Substitutions in an antibody Fv against a putative enzyme related to lactoylglutathione lyase

A phenylalanine projecting from a helix was the most distinctive residue of the site examined here, on a putative enzyme related to lactoylglutathione lyase from Alphaproteobacteria. Beside the helix lay strands bearing tyrosines, a glutamate and an arginine. All structures were predicted by computation, and all outcomes were calculated from their interfaces rather than measured.

Target sequence: MKFAYTRLVTEDVPKLAAFYEKLLATPSTGNDDYVEFRPGGAILALASRKACEFMHGGDWVAGSNQSAILEFQVDDVDRERDRIDTLVTNWLQQPKDMPWGNRSMLFCDPDGNMINFFRPSAANS

Starting Fv: VH: QVQLQESGPGLVKPSETLSLTCTVSGFSVSKSYWHWVRQAPGKGLEWLGVINGKGIRYYNTPFTSRLTISVDTSKNQFSLKLSSVTAADTAVYYCARLDDGYLPHWGQGTLVTVSS VL: EIVLTQSPDFQSVTPKEKVTITCRASQSSDFPLHWYQQKPDQSPKLLIKHDSELASGIPSRFSGSGSGTDFTLTINSLEAEDAATYYCQQDNYISTTFGQGTKLEIK

Structure prediction before any mutation:
Amino acid sequence: MKFAYTRLVTEDVPKLAAFYEKLLATPSTGNDDYVEFRPGGAILALASRKACEFMHGGDWVAGSNQSAILEFQVDDVDRERDRIDTLVTNWLQQPKDMPWGNRSMLFCDPDGNMINFFRPSAANS
Amino acid sequence: QVQLQESGPGLVKPSETLSLTCTVSGFSVSKSYWHWVRQAPGKGLEWLGVINGKGIRYYNTPFTSRLTISVDTSKNQFSLKLSSVTAADTAVYYCARLDDGYLPHWGQGTLVTVSS
Amino acid sequence: EIVLTQSPDFQSVTPKEKVTITCRASQSSDFPLHWYQQKPDQSPKLLIKHDSELASGIPSRFSGSGSGTDFTLTINSLEAEDAATYYCQQDNYISTTFGQGTKLEIK
């Protein structure tokens, strides 16, 4: 078994894709209804409600994730904080040393999906 | 065994609507993804669009204003209408079933000629 | 949108030669690439699925390889019946695209 994709449902794929292109410093692959990103080889996908109905049927709700955090390991959390300063407007936690040894910052994308950029301490790496 | 067969008029006048039907046997039209692909004489394959069993559809961008794909579950058929045709729409038209990202089942194709 | 560009457009080939056809995607993706053979006046026939997997009933002289943007169809020891046009194809879950085709003719 392989954990292959995380797919986010959004009302506006081009808008959310533009955020992730800047956040991840990489272009997306796809179209106005479905895109993929491959940060470090894992797959993050963004899909419109129509695309999800087309693929799977049923009704879909965009922007309602409240119980998942997207976790990205970065080389330097403080450098990333400076890089994304004007991009991110909804901060939940500024860069901080965590009790388990990570340096971490927590924020939201434009749809309210929670994102954590973290780096393990040098003692743990 | 899944079989697809295109049917419809082989000759359409310019500015009129091209209309084709694909009859599906051996599989429920409601449970798969159904494509139209065309090929002008001596040219390559051109994807037109797709419909699922619930009638949700996607079209290739150049055709979005002229193309309508529909599904009829009671007849186990899906159909294509292309409005305002010109000689450039003369082609063999194929229906096909998508499975896991590829098209293993194709109709035999039907030539539609646009001529006055 | 991803554009698939095949090379060459046309090739005159000799039986028993090894033939290589390439397909290049305009953007890197993990979408699987598939290959089809089309003989005159026939529907396309699936040859290779998911980059390198032979479709049922396809002779082992056909093989596929590649990933990302660069994909290859290889015919080891070409037979006369392999004279046809070959297409690559990708699907991104909501749309499909084809390469422009590569025509092989026997010298």

Residues are numbered sequentially along each chain, not by an antibody convention. In the starting model, heavy-chain Tyr33, Val50, Asn52, Ile56 and Tyr58 surrounded target Phe54, together with light-chain Ile94. CDR-L1 faced the strands, where light-chain Asp30 formed a salt bridge with target Arg38. Each round was compared with the parent sequence, meaning the best design up to that point.

Round 1. Heavy-chain Y58F, in CDR-H2, was computed to be favorable and was carried forward. Tyr58 had rested against target Asp33, Lys50 and Phe54 and hydrogen-bonded to the backbone of Ala51. Phenylalanine kept those neighbors and replaced the bond with packing against Ala51. The hydroxyl may not have repaid the cost of shedding its water.

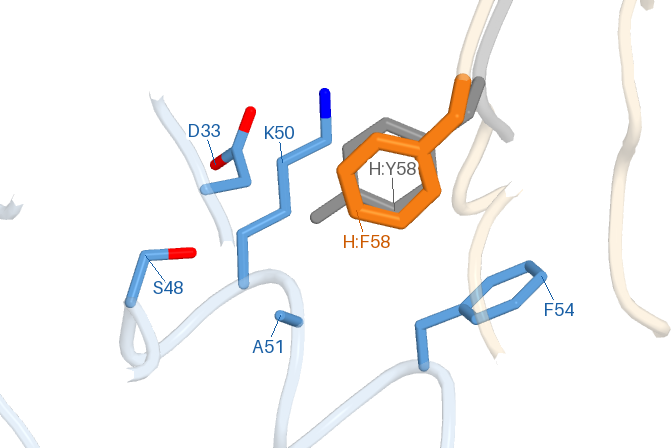
Heavy-chain Y58F, with the old side chain in gray, the new one in orange, and target Asp33, Ser48, Lys50, Ala51 and Phe54 in blue. Dashes in these pictures mark polar contacts in a single prediction; the text follows the consensus of the predictions, so the two can differ.

Round 2. Light-chain F31K, in CDR-L1, also gave a favorable computed result and entered the parent sequence. In the parent model Phe31 only grazed target Glu36, whereas lysine formed a salt bridge with it. Hydrogen bonds also appeared from the light-chain Ser28 backbone to target Arg38 and from light-chain Tyr93 to target Tyr5. Pairing with the acid apparently outweighed the nearby positive charge of Arg38.

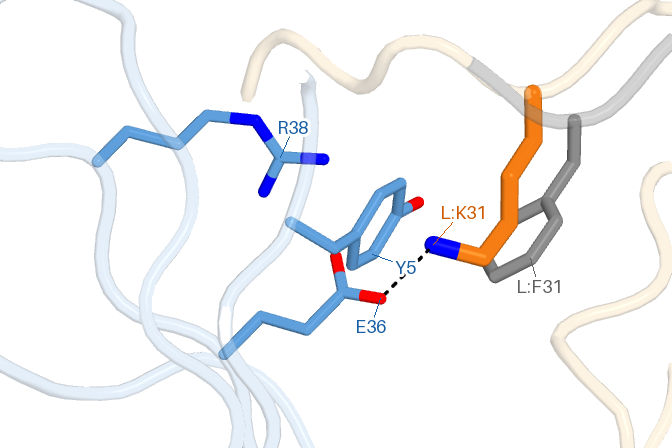
Light-chain F31K with target Tyr5, Glu36 and Arg38.

Round 3. Light-chain N92F, in CDR-L3, was computed to be neutral, and the parent sequence stood. Neither side chain made more than glancing contact with target Tyr34. Elsewhere, light-chain Lys31 gained a hydrogen bond to target Tyr5, while light-chain Glu1 lost its backbone bond to target Gly30.

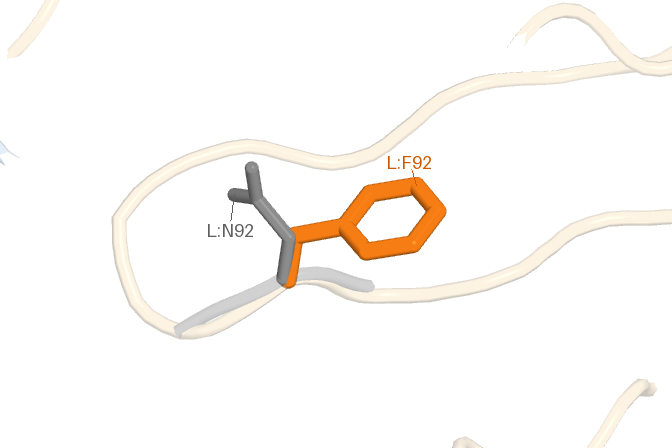
Light-chain N92F, with no target residue near enough to be drawn.

Round 4. For light-chain I94L, in CDR-L3, the computed effect was negligible, and isoleucine stayed. Leucine preserved the packing against target Asp33, Tyr34, Ala51 and Phe54 and reached Met55 as well. That gain may have been offset, since heavy-chain Phe58 lost contact with target Ala51 and light-chain Glu1 lost its bond to target Gly30.

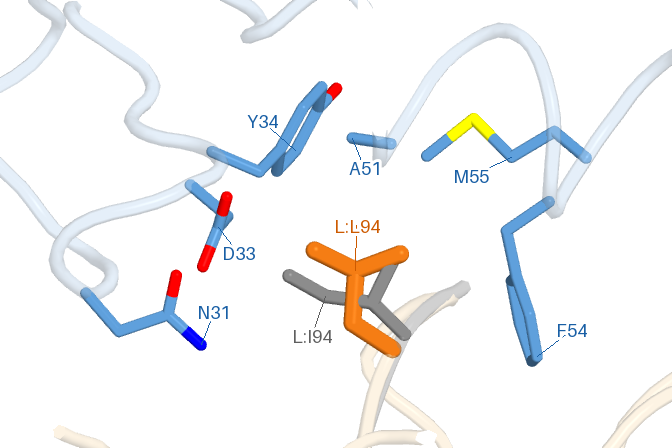
Light-chain I94L among target Asn31, Asp33, Tyr34, Ala51, Phe54 and Met55.

Round 5. Light-chain Q27S + N92F was computed to be favorable, and both substitutions were kept. In CDR-L1, Ser27 retained the hydrogen bond that glutamine had made to target Thr29, without its packing. Phe92 merely brushed target Thr29 and Tyr34. Light-chain Asp30 and Lys31 gained hydrogen bonds to target Tyr5, although Asp30 also approached the like-charged target Glu36. Since N92F alone had been neutral, the benefit probably required serine, but whether serine would suffice alone was not tested.

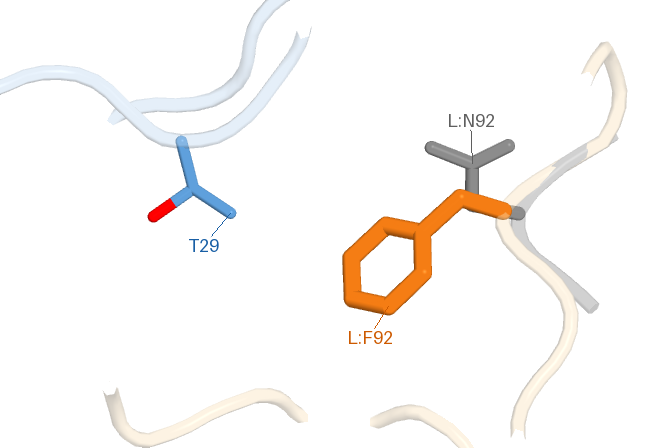
Light-chain N92F with target Thr29.

Round 6. Light-chain S27T made little computed difference and was not adopted. Threonine traded the hydrogen bond to target Thr29 for packing against the same residue, suggesting that either small side chain suited this position.

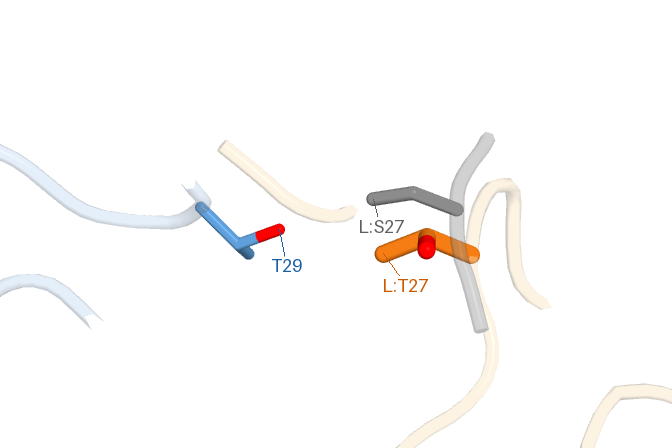
Light-chain S27T beside target Thr29.

Round 7. Light-chain S27Q + K31F was computed to be unfavorable and was discarded. Gln27 lay against target Thr29 without a hydrogen bond. Phe31 touched target Glu36 but could supply neither the salt bridge nor the bond to target Tyr5, which light-chain Asp30 also lost. Round 2 pointed to the removal of lysine as a likely cause, though glutamine may have contributed.

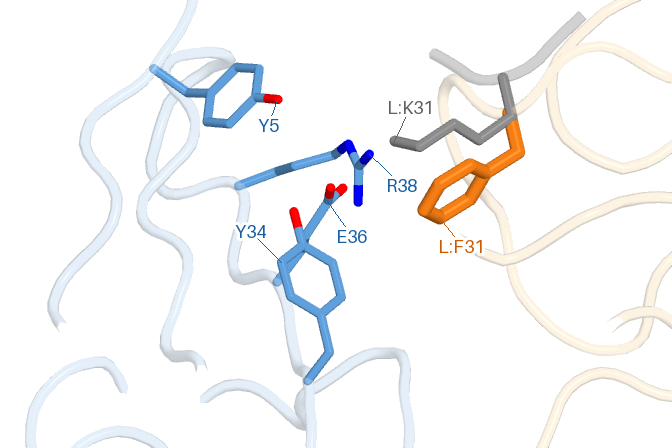
Light-chain K31F with target Tyr5, Tyr34, Glu36 and Arg38.

Round 8. Heavy-chain N52G, in CDR-H2, had an unfavorable computed effect, so asparagine remained. Asn52 had both packed against target Phe54 and hydrogen-bonded to its backbone. Glycine, with no side chain to do either, was left in only marginal contact.

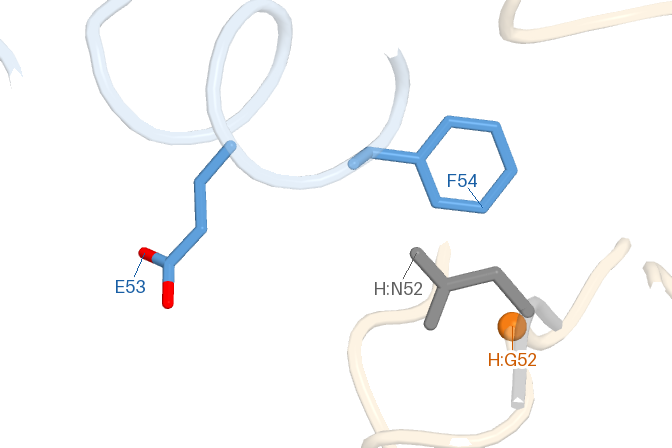
Heavy-chain N52G with target Glu53 and Phe54.

Round 9. Heavy-chain N52R was likewise computed to be unfavorable and was set aside. Arginine kept the packing and backbone hydrogen bond at target Phe54 and added a bond to the backbone of target Glu53, so the contacts did not explain the result. Ordering and desolvating a long, charged side chain may have been costly.

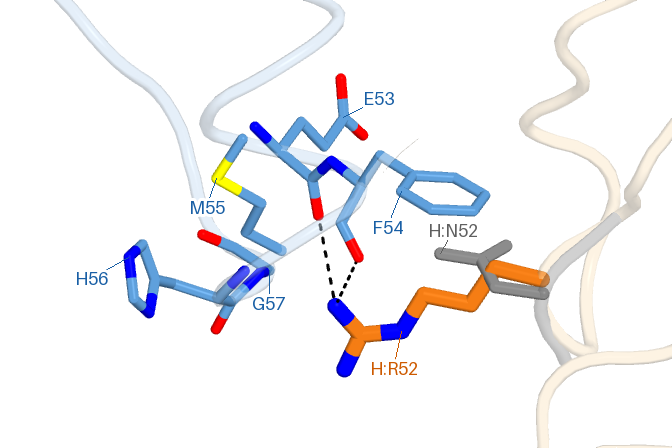
Heavy-chain N52R with target Glu53, Phe54, Met55, His56 and Gly57.

Round 10. Heavy-chain N52I + I56Y, both in CDR-H2, was computed to be strongly unfavorable and was rejected. Ile52 still lay against target Phe54 but could not bond to its backbone. Tyr56 kept contact with target Glu53 and Phe54 while losing Lys50, and heavy-chain Tyr33 lost its own bond to the Phe54 backbone. Poorer polar anchoring of the helix was a plausible cause, although the effects of the substitutions could not be separated.

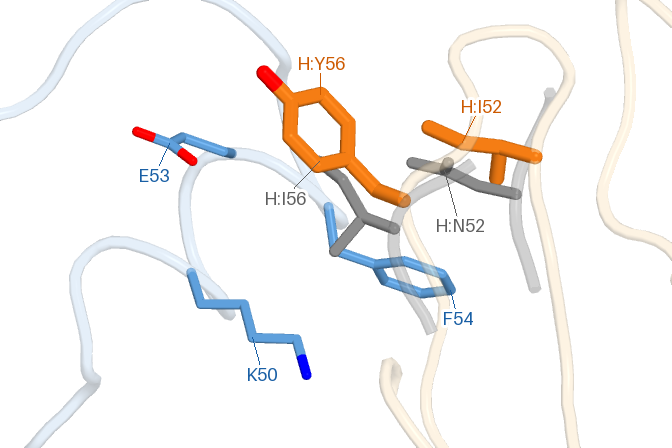
Heavy-chain N52I + I56Y with target Lys50, Glu53 and Phe54.

Round 11. With heavy-chain K54T, in CDR-H2, the computed outcome was essentially unchanged, and the parent sequence was retained. Lysine had only skimmed the target loop at Gly57 and Gly58, and threonine made no lasting contact, consistent with a peripheral position. Light-chain Asp30 lost its bond to target Tyr5 but also moved away from the like charge of target Glu36.

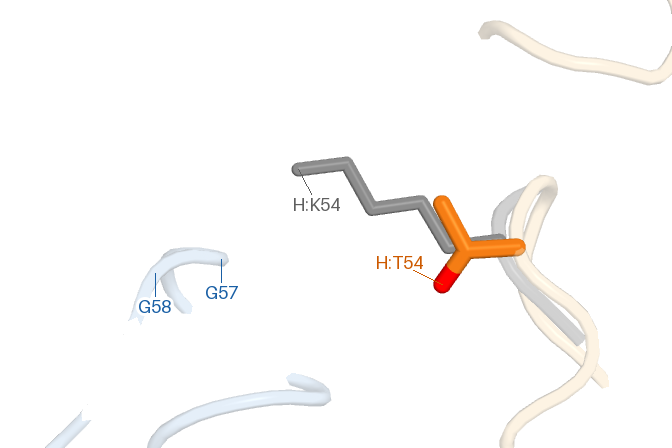
Heavy-chain K54T with target Gly57 and Gly58.

Round 12. Light-chain K31Y was computed to be unfavorable, and lysine was kept. Tyrosine hydrogen-bonded to target Tyr34 but gave up the salt bridge with Glu36 and the bond to Tyr5. Light-chain Asp30 and Tyr93 lost their bonds to target Tyr5 too. As with phenylalanine, an uncharged ring seemed a poor replacement for the amine in this polar cluster.

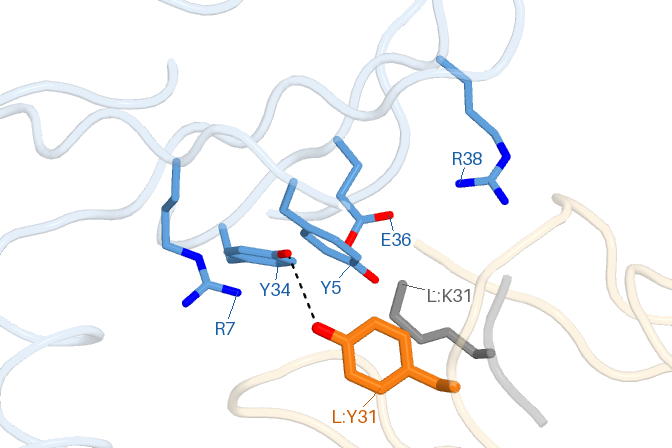
Light-chain K31Y with target Tyr5, Arg7, Tyr34, Glu36 and Arg38.

Round 13. Heavy-chain K31N + light-chain K31Y gave an unfavorable computed result and was not carried forward. Heavy-chain position 31, in CDR-H1, had no stable contact with the target before or after. Light-chain Tyr31 again bonded to target Tyr34, and the salt bridge and bonds to target Tyr5 were lost as before. Light-chain Tyr93 gained packing against target Arg7 and Ala51 and a hydrogen bond to His56, which apparently did not compensate.

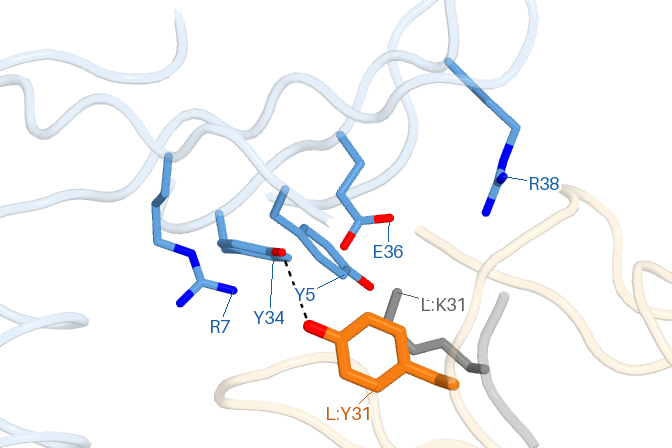
Light-chain K31Y in the paired variant, with target Tyr5, Arg7, Tyr34, Glu36 and Arg38.

Round 14. Heavy-chain K54Y + I56G was computed to be unfavorable, leaving the parent sequence in place. Tyr54 lost the faint contact that lysine had made with the target loop. Ile56 had spanned target Lys50, Glu53 and Phe54, whereas glycine scarcely reached Phe54. Because heavy-chain position 54 had tolerated threonine, the lost packing at position 56 was the likelier cause, though neither substitution was tested alone.

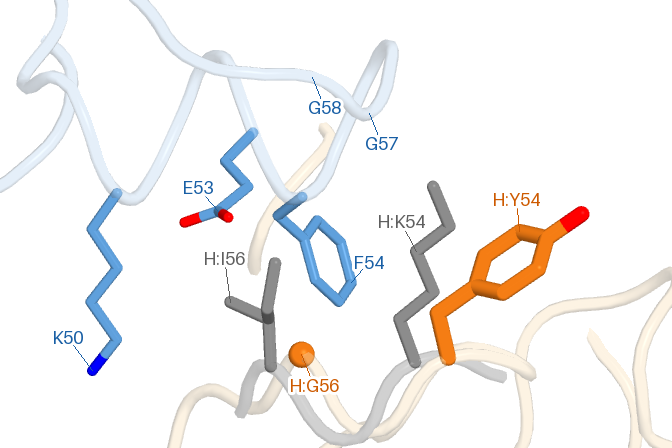
Heavy-chain K54Y + I56G with target Lys50, Glu53, Phe54, Gly57 and Gly58.

Round 15. For heavy-chain F58Y + light-chain F92V, the computed effect was strongly unfavorable, and neither was retained. Tyr58 restored the backbone hydrogen bond to target Ala51 in place of packing, reversing round 1, and Val92 lost the slight contacts with target Thr29 and Tyr34. In the light chain, Glu1, Ile2 and Asp30 lost interactions with target Gly30, Thr29 and Tyr5, respectively, while the Ser29 backbone gained a bond to target Arg38. A looser fit along the strands may have added to the cost of the hydroxyl.

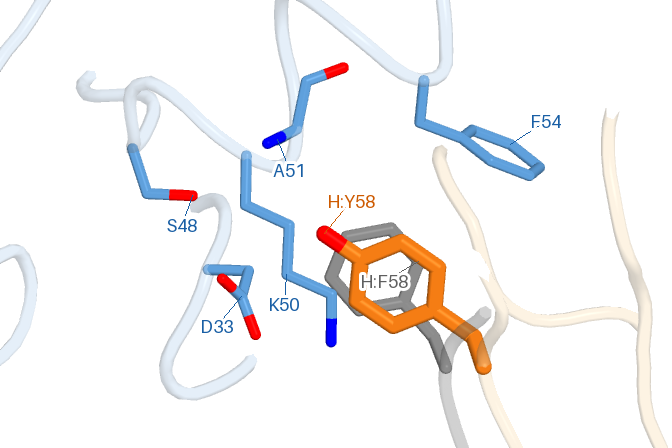
Heavy-chain F58Y with target Asp33, Ser48, Lys50, Ala51 and Phe54.

The best design overall was that of round 5, carrying heavy-chain Y58F and light-chain Q27S + F31K + N92F. It was computed to be far more favorable than the starting Fv, and its interface was predicted with moderate confidence.

Final Fv: VH: QVQLQESGPGLVKPSETLSLTCTVSGFSVSKSYWHWVRQAPGKGLEWLGVINGKGIRFYNTPFTSRLTISVDTSKNQFSLKLSSVTAADTAVYYCARLDDGYLPHWGQGTLVTVSS VL: EIVLTQSPDFQSVTPKEKVTITCRASSSSDKPLHWYQQKPDQSPKLLIKHDSELASGIPSRFSGSGSGTDFTLTINSLEAEDAATYYCQQDFYISTTFGQGTKLEIK

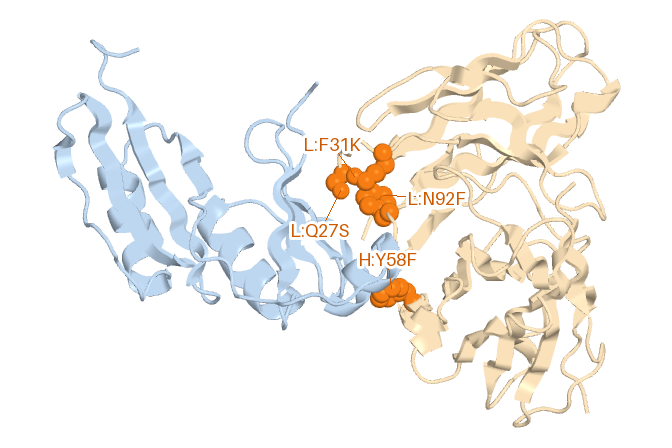
The final complex, with the target in pale blue, the Fv in pale orange and the side chains that differ from the start as orange spheres.

At the target helix, the predictions favored enclosing Phe54 with heavy-chain Tyr33, Val50, Ile56 and Phe58 and an aliphatic residue, isoleucine or leucine, at light-chain position 94. Heavy-chain position 52 was best served by asparagine, compact and able to bond to the helix backbone. At the strands, they favored light-chain Lys31 opposite target Glu36, in a polar cluster where light-chain Asp30 paired with target Arg38 and light-chain Tyr93 bonded to target Tyr5. Serine or threonine at light-chain position 27 was favored in combination with Phe92.

The predictions argued against aromatic residues at light-chain position 31, glycine or arginine at heavy-chain position 52, and tyrosine at heavy-chain position 58. Heavy-chain Ile52, Tyr56 and Gly56 and light-chain Val92 were also disfavored, though only as members of pairs. Overall, the models preferred close nonpolar packing around the helix, with its backbone anchored by hydrogen bonds, and complementary charges across the strands.